Design review of a nanobody against a Neisseria weixii factor H binding protein-like domain

The starting design was a 117-residue nanobody (VHH), modelled with all three CDRs and part of its framework lying across strands and loops of the target, a factor H binding protein-like C-terminal domain-containing protein from Neisseria weixii. All structures and outcomes here are computed predictions, and no binding was measured. Numbering is sequential along each chain and follows no antibody scheme.

Target sequence: MSGSFQYKGVALSSNGQGVFNYHVDFAQKTGSGEITGLKEHGHITLHKAVITDKLDSTLFQGITSKPMAGIEGKATGSNLDCNPVYRLGFFGPKAEEIAGHIEVRNQDPIHKHTYTTHPIGFSGLRQ

Starting nanobody: QVQLVESGGGLVQAGDSLRLSCAASGRTGDLFATGWFRQAPGKERERVASIIKRSGSTDYADSVKGRFTISRDNAKRTLYLQMNTLKPEDTAVYYCAAVDLYFKYYWGQGTQVTVSS

Co-folded model of the target and the binder:
């Protein structure tokens, strides 16, 4: 797989739906993107990261086949404590789709040893 | 939030065909992938076939390749498993399964398929 491609789709949180945009450069083996439209998180940046064939394939826990490659990178945005990691995989024989998540963890300010966790899930089709 | 109901199981002879259906209801727009699993007595549940909702990309366990076909009708919100050339080894409870983009899993109650020799 060579060349550069845009992937567009949706992002889902417990509070709503946003827009997922992601750029993959298969020549340089990098990807970066953004999620917009989730009110509680503002503009989420999916920071540039490298393509790896060593991504842990716990994505979707065996309902799908293991993705052939993936990306793990840093995400920033409002209410994304500790700059969580985003993870995504490439799906389909020609990487027609990408999908993954950010696992958001927020410490309860009243119950200091308690965390709430929730994913922001996303998917996109190659344009 | 998603309910899955399987149907179409039964008792058949080796070499017969059978088609399973899985009707989905609720908030299915957030689903990423759907598939079929089976569990034979005394064995662990195994994936049989899956389909990624948006791309339609399919995958099959080696034991069913060439005999089983997963398909869907998005307008009816229904997933199908066409099972041809059935063998006694295919005897199991078959479960419809789905995963959404929140990484929540949904399972049907299962439908029994019994293949006699």
């Amino acid at each position: 797989m060579s060349g550069s491609f845009q992937y567009k789709g949706v992002a889902l949180s417990s509070n709503g739906q946003g827009v997922f945009n992601y750029h993959v450069d298969f020549a340089q083996k990098t990807g970066s993107g953004e999620i917009t439209g989730l009110k509680e998180h503002g503009h989420i940046t999916l920071h540039k990261a490298v393509i790896t064939d060593k991504l842990d394939s716990t994505l979707f826990q065996g309902i799908t086949s293991k993705p052939m490659a993936g990306i793990e990178g840093k995400a920033t945005g409002s209410n994304l404590d500790c700059n969580p990691v985003y993870r995504l995989g490439f799906f389909g024989p020609k990487a027609e789709e990408i999908a993954g998540h950010i696992e958001v963890r927020n410490q309860d300010p009243i119950h200091k040893h308690t965390y709430t966790t929730h994913p922001i899930g996303f998917s996109g089709l190659r344009q | 939030q998603v309910q899955l109901v399987e149907s179409g199981g039964g008792l058949v002879q080796a070499g017969d065909s059978l088609r399973l259906s899985c009707a989905a209801s609720g908030r299915t727009g957030d689903l990423f992938a759907t598939g079929w699993f089976r569990q034979a007595p005394g064995k662990e549940r195994e994936r049989v076939a899956s389909i990624i909702k948006r791309s339609g990309s399919t995958d099959y366990a080696d034991s069913v390749k060439g005999r089983f076909t997963i398909s869907r009708d998005n307008a009816k919100r229904t997933l199908y498993l066409q099972m041809n050339t059935l063998k006694p080894e295919d005897t199991a409870v078959y479960y419809c399964a789905a995963v959404d983009l929140y990484f929540k899993y949904y399972w049907g109650q299962g439908t029994q398929v019994t293949v006699s020799s």

At the start, CDR3 reached the target's L12 and S13 and its loop from L59 to I63, while framework residues F37 and R47 also met target I63. In CDR1, F32 lay against target F60, T64, F91 and A99. CDR2 touched target F91 and L125 and hydrogen-bonded to E97, S123 and the I63 backbone. This design served as the first lead.

Round 1 changed R to W at position 54 in CDR2, and predicted binding was weaker. The arginine had hydrogen-bonded to the side chain and backbone of target S123 and rested against L125. The variant could not be placed reliably, possibly because a broad, rigid indole fitted poorly where a flexible chain had lain.

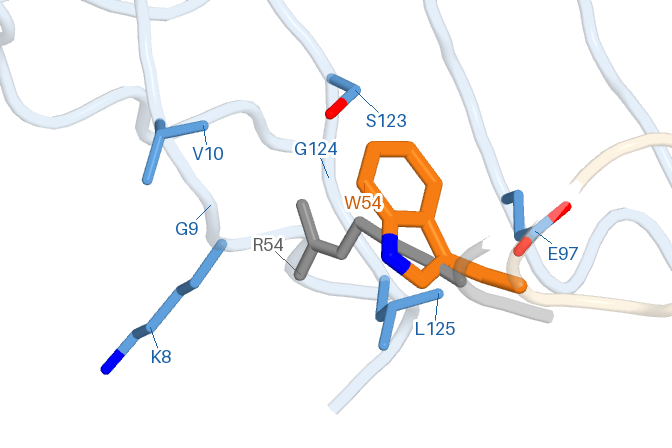
R to W at position 54 near target E97, S123 and L125, with the old side chain gray, the new one orange and target residues blue. Only one of the repeated predictions is pictured each time, with dashes for its possible hydrogen bonds; the text follows the consensus of the predictions, so the two can differ.

Round 2 changed S to R at position 57 in CDR2. Predicted binding weakened. The serine had only grazed target G92 and P93, and the variant had no dependable placement. So light a contact explains little, though a long, charged side chain may have been hard to accommodate beside that loop.

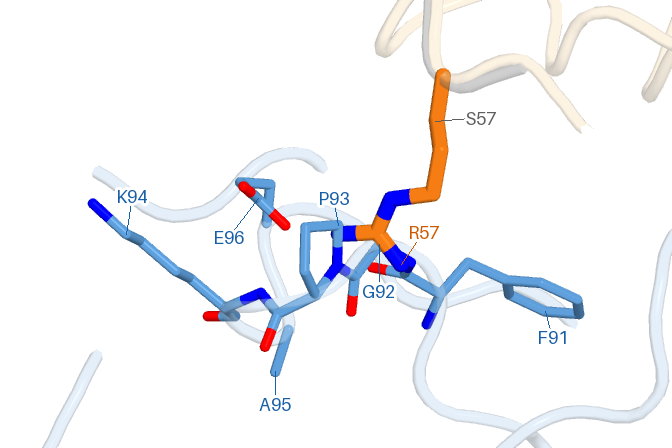
S to R at position 57 near target G92 and P93, with the variant overlaid on the earlier pose.

In round 3, with L to A at position 101 in CDR3, the modelled interface deteriorated. The leucine had covered target L12 and G121, and with alanine the binding mode became uncertain. A methyl group was probably too short to fill that nonpolar space.

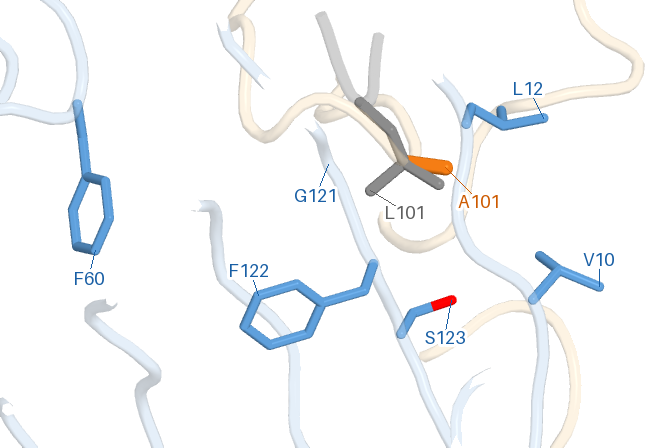
L to A at position 101, beside target L12, F60 and G121.

Round 4 combined S to R at position 55 in CDR2 with L to V at position 101, and gave weaker predicted binding. Binder S55 had hydrogen-bonded to target E97, and L101 had reached target L12 and G121. Arginine can pair with glutamate, but no trustworthy complex emerged to show this. Either the bulkier residue at 55 or the shorter one at 101 could have been responsible.

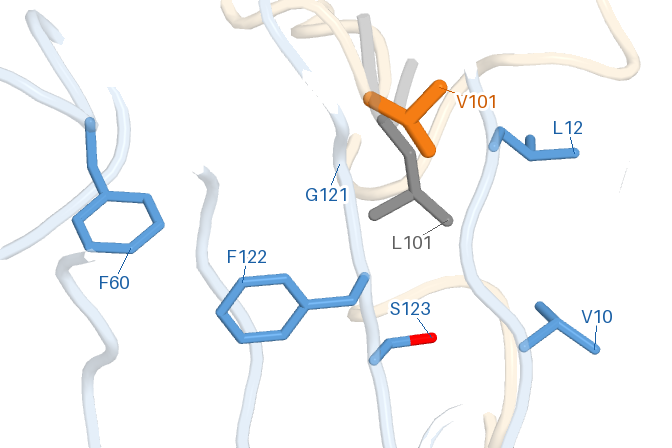
L to V at position 101, with target L12, F60 and G121.

Round 5 changed Y to M at position 105 in CDR3. Predicted binding was stronger, and this became the current lead. The tyrosine had touched target F60, Q61 and I63 and hydrogen-bonded to the F60 and Q61 backbone. Methionine kept only the packing with Q61 and I63, but new hydrogen bonds appeared from the binder's F103 backbone to target Q61 and from binder D59 to the target's S65 backbone. The slimmer side chain may have let this target loop settle more comfortably.

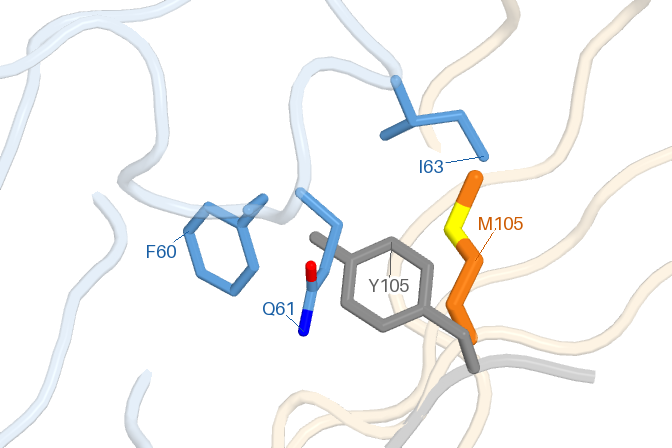
Y to M at position 105, next to target F60, Q61 and I63.

Round 6 changed R to L at position 54, leaving predicted binding about the same and the current lead in place. Leucine gave up the hydrogen bonds to target S123 and instead lay against E97, S123 and L125, while binder Y102 gained contact with target P119. Packing apparently made up for the lost bonds, which suggests that tryptophan's earlier difficulty was one of shape or size.

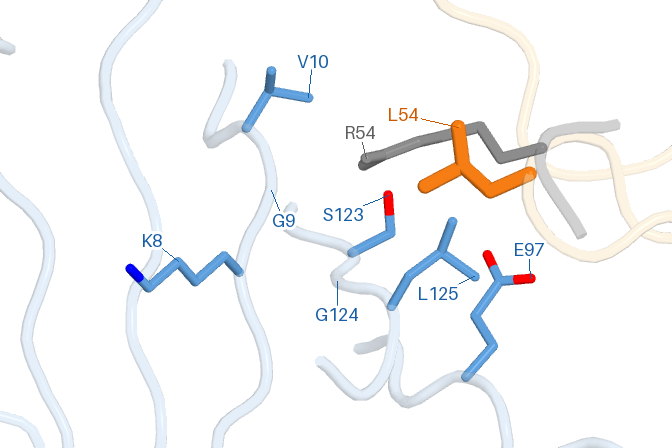
R to L at position 54, near target E97, S123 and L125.

Round 7 paired F to R at position 32 in CDR1 with L to A at position 101. The modelled interface deteriorated sharply. The phenylalanine had sat among target F60, F91 and A99, and the leucine against target L12; the variant yielded no reliable arrangement. Charge in such a hydrophobic patch is probably costly, but the alanine had already been unfavorable alone and may have shared the blame.

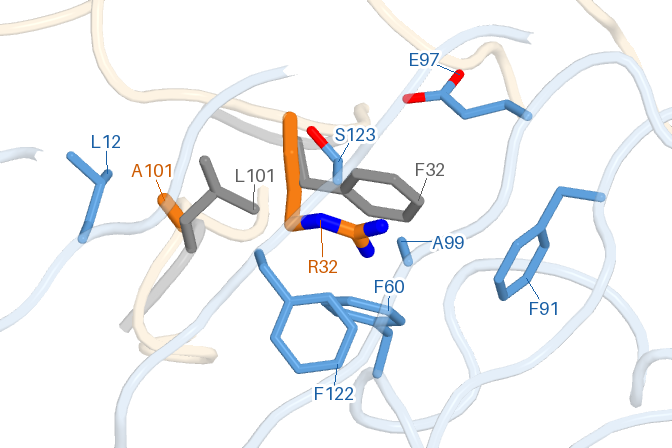
F to R at position 32 and L to A at position 101, overlaid on the earlier pose near target L12, F60 and F91.

Round 8 brought I to V at position 52 in CDR2 and Y to F at position 102 in CDR3. Predicted binding was essentially unchanged, and neither was kept. Isoleucine had contacted target T64 and F91, whereas valine only brushed F91 and E97. Phenylalanine stayed against target L12 and S13 without tyrosine's hydrogen bond to the S13 backbone. Binder D59 gained a hydrogen bond to target T64, which may have offset these losses.

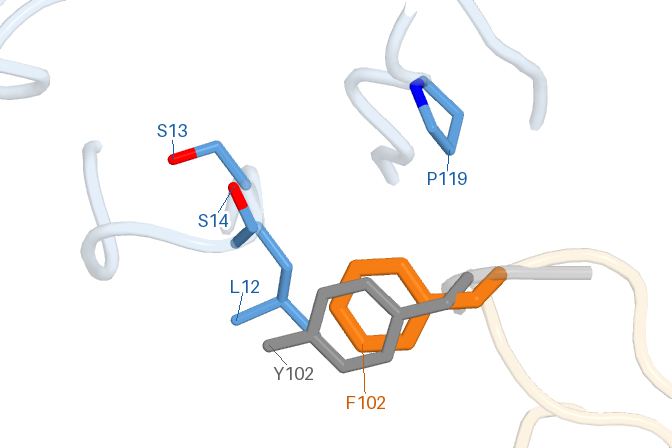
Y to F at position 102, beside target L12 and S13.

Round 9 changed A to I at position 33 in CDR1 and D to E at position 59 in CDR2, and predicted binding came out weaker. Isoleucine added target F91 to alanine's contact with I63, and glutamate preserved the hydrogen bonds to target S65. However, binder F32 and V99 both lost target F60, and binder S55 lost its packing with target E97. The added bulk from either change may have displaced useful neighbors.

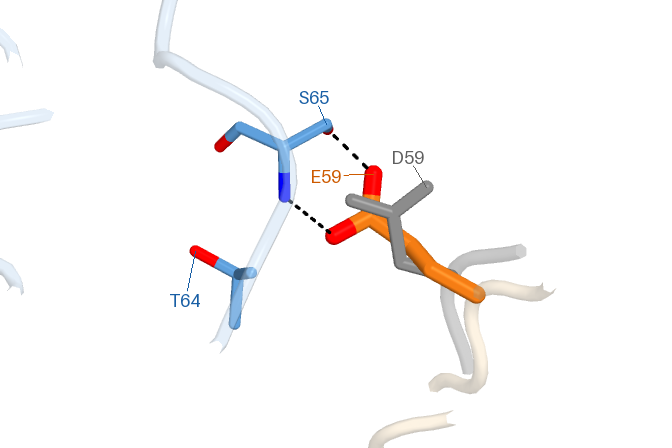
D to E at position 59, with target T64 and S65.

Round 10 joined I to M at position 52 with R to L at position 54. The modelled interface improved, and both entered the current lead. Methionine kept target F91 and exchanged T64 for E97, while leucine replaced arginine's hydrogen bonds with packing across target E97, S123, G124 and L125. Binder L101 gained target F122, although binder V99 lost target F60. Since the leucine alone had been neutral, the gain probably needed methionine's flexible reach, by itself or together with the leucine.

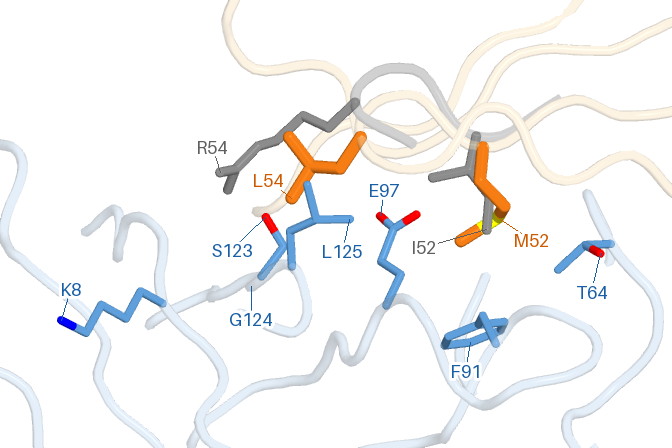
I to M at position 52 and R to L at position 54, near target F91, E97, S123 and L125.

Round 11 changed S to M at position 55 and D to H at position 59. Predicted binding was much weaker. The serine had hydrogen-bonded to target E97 and the aspartate to target T64 and S65, and the variant had no well-defined placement. Replacing both small polar anchors with larger groups was a plausible cause, though their effects could not be separated.

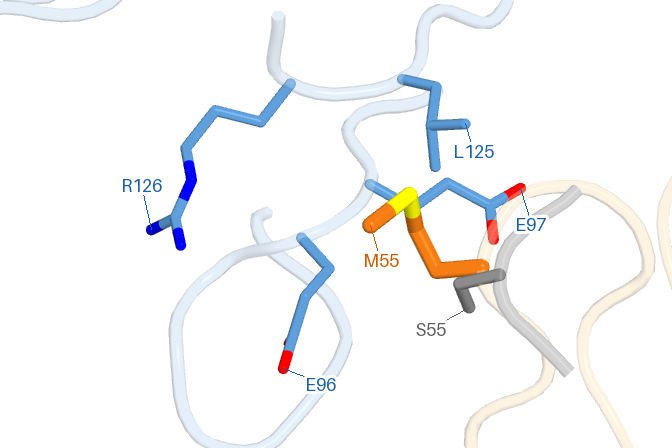
S to M at position 55 near target E97, with the variant overlaid on the earlier pose.

Round 12 made two CDR3 changes, Y to F at position 102 and F to L at position 103. Predicted binding was much stronger, making this the current lead. Position 102 again kept target L12 and S13 while losing its hydrogen bond. At 103, leucine retained target F60, H101 and the backbone bond to Q61, and traded target L59 and G100 for P119. Binder V99 and L101 gained target F60, and binder F32 gained target I63. The smaller leucine may have let CDR3 close around F60, but it was never tested alone.

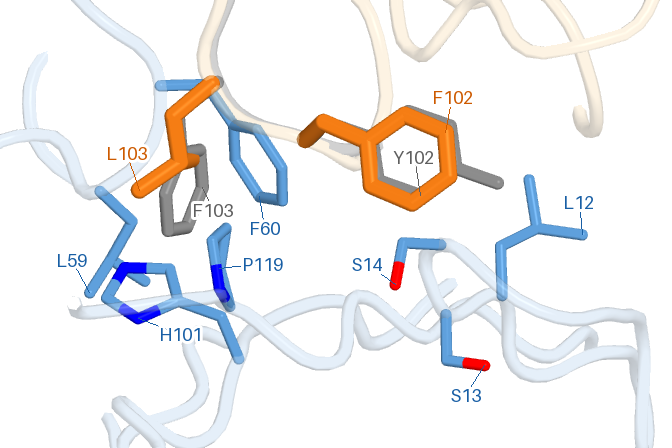
Y to F at position 102 and F to L at position 103, among target L12, F60, H101 and P119.

With D to P at position 100 and F to M at position 102, both in CDR3, round 13 saw the modelled interface deteriorate greatly. The aspartate had skimmed target F60, and proline made no consistent contact. Methionine kept target L12 and S13 and added P119, but binder F32, R47 and V99 lost target I63, S65 and Q61, respectively. Proline's restricted backbone may have distorted CDR3, though losing the aromatic ring could also have mattered.

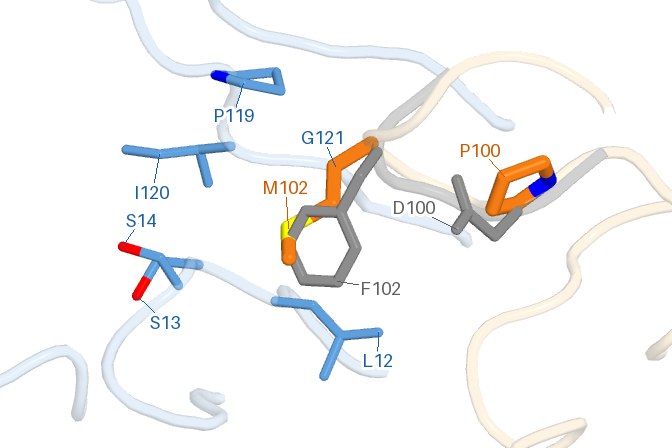
D to P at position 100 and F to M at position 102, near target L12, S13 and P119.

Round 14 changed D to I at position 30 in CDR1 and D to F at position 59, and predicted binding was far weaker. Position 30 still touched target L12, but phenylalanine merely leaned on target S65, to which aspartate had hydrogen-bonded. Binder R47 gained bonds to the backbone of target G62 and T64, while binder F32 and A33 lost target I63. A ring probably suited the polar S65 site poorly, although the isoleucine may have contributed.

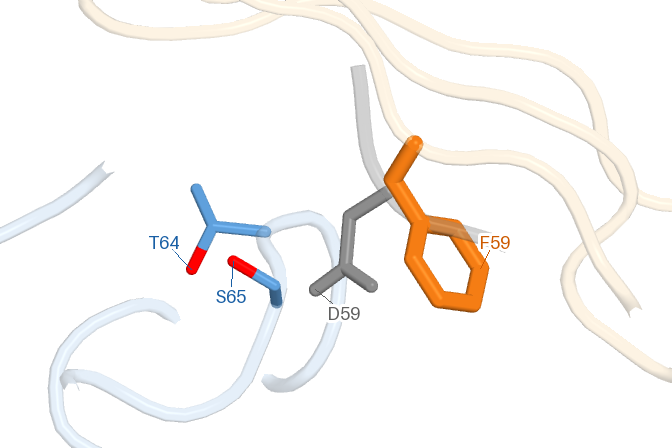
D to F at position 59, beside target T64 and S65.

Round 15 changed F to L at position 32, which weakened predicted binding. Leucine held target F60 and A99 but no longer reached I63 or F91, and binder L101 lost target F60. Hydrophobicity alone seemed insufficient here, with the ring's breadth needed to span the patch.

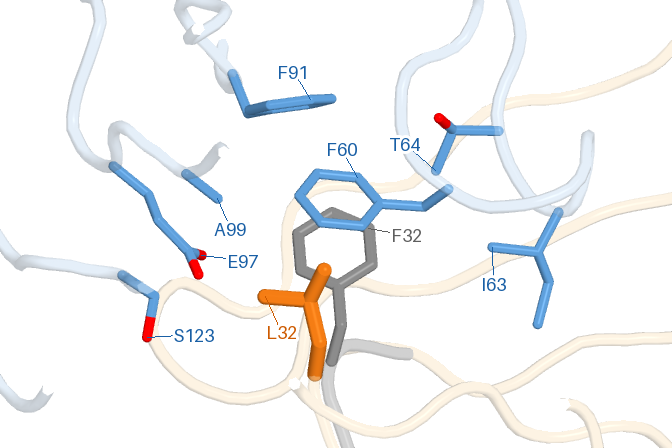
F to L at position 32, among target F60, I63, F91 and A99.

Round 16 changed A to V at position 98 and V to G at position 99 in CDR3. The modelled interface deteriorated markedly. Position 98 only grazed target I63 before and after, whereas glycine gave up valine's packing with target F60, Q61 and I63, retaining just a faint touch on I63. Binder S50 also lost its packing with I63. A gap at 99 and a looser backbone are likely explanations, though neither change was isolated.

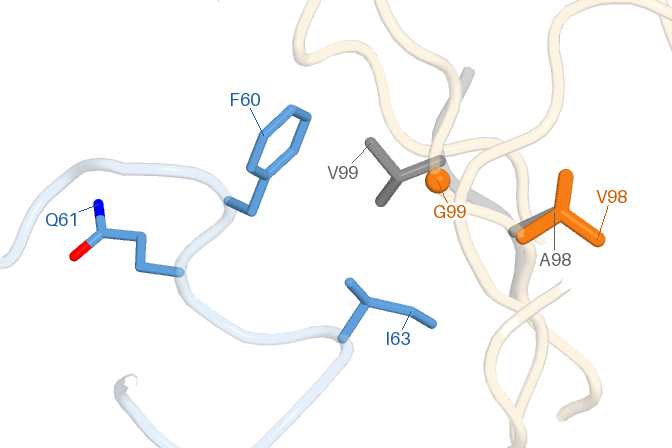
A to V at position 98 and V to G at position 99, near target F60, Q61 and I63.

Round 17 changed M to F at position 52, and predicted binding was weaker. The ring kept target F91 but lost E97. Despite some new contacts elsewhere, binder V99 and L101 both lost target F60, suggesting that the rigid side chain shifted the nanobody where methionine had adapted.

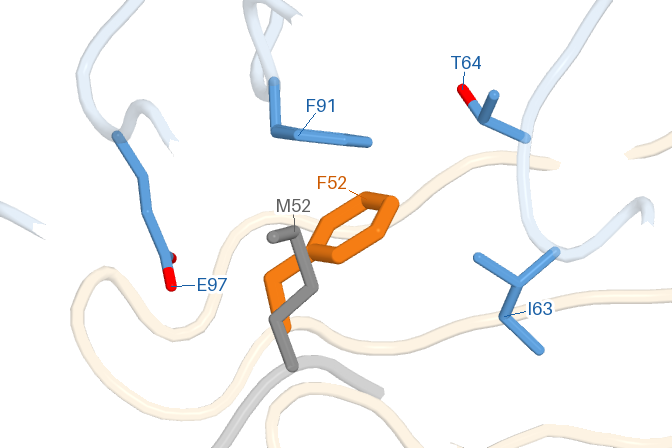
M to F at position 52, near target F91 and E97.

The best design was the lead from round 12, carrying M52, L54, F102, L103 and M105. Its predicted binding was much stronger than the starting design's, and its interface was modelled with confidence.

Final nanobody: QVQLVESGGGLVQAGDSLRLSCAASGRTGDLFATGWFRQAPGKERERVASIMKLSGSTDYADSVKGRFTISRDNAKRTLYLQMNTLKPEDTAVYYCAAVDLFLKMYWGQGTQVTVSS

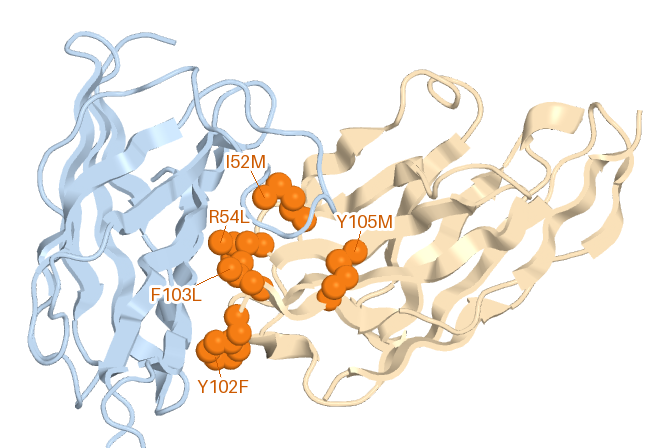
The whole final complex, with the target pale blue, the binder pale orange and side chains that differ from the start as orange spheres.

For this target, the predictions favor close hydrophobic packing around its F60, I63, F91 and L12. On the binder, that means an aromatic ring at 32, valine at 99, and leucine at 101 and 103, all meeting target F60, with phenylalanine at 102 against target L12 and S13. Flexible methionine suits position 105 beside target Q61 and position 52 between target F91 and E97, paired with leucine at 54 over target S123 to L125. The small polar S55 and D59 appear worth keeping for their hydrogen bonds to target E97 and S65, though they were only changed in combinations.

The predictions argue against shrinking binder positions 32 or 101, and against an aromatic ring at 52, tryptophan at 54 or arginine at 57. Paired changes also cast doubt on charge at 32, glycine at 99 and proline at 100. Above all, they favor preserving the packing around target F60 and I63, since new contacts elsewhere repeatedly failed to make up for its loss.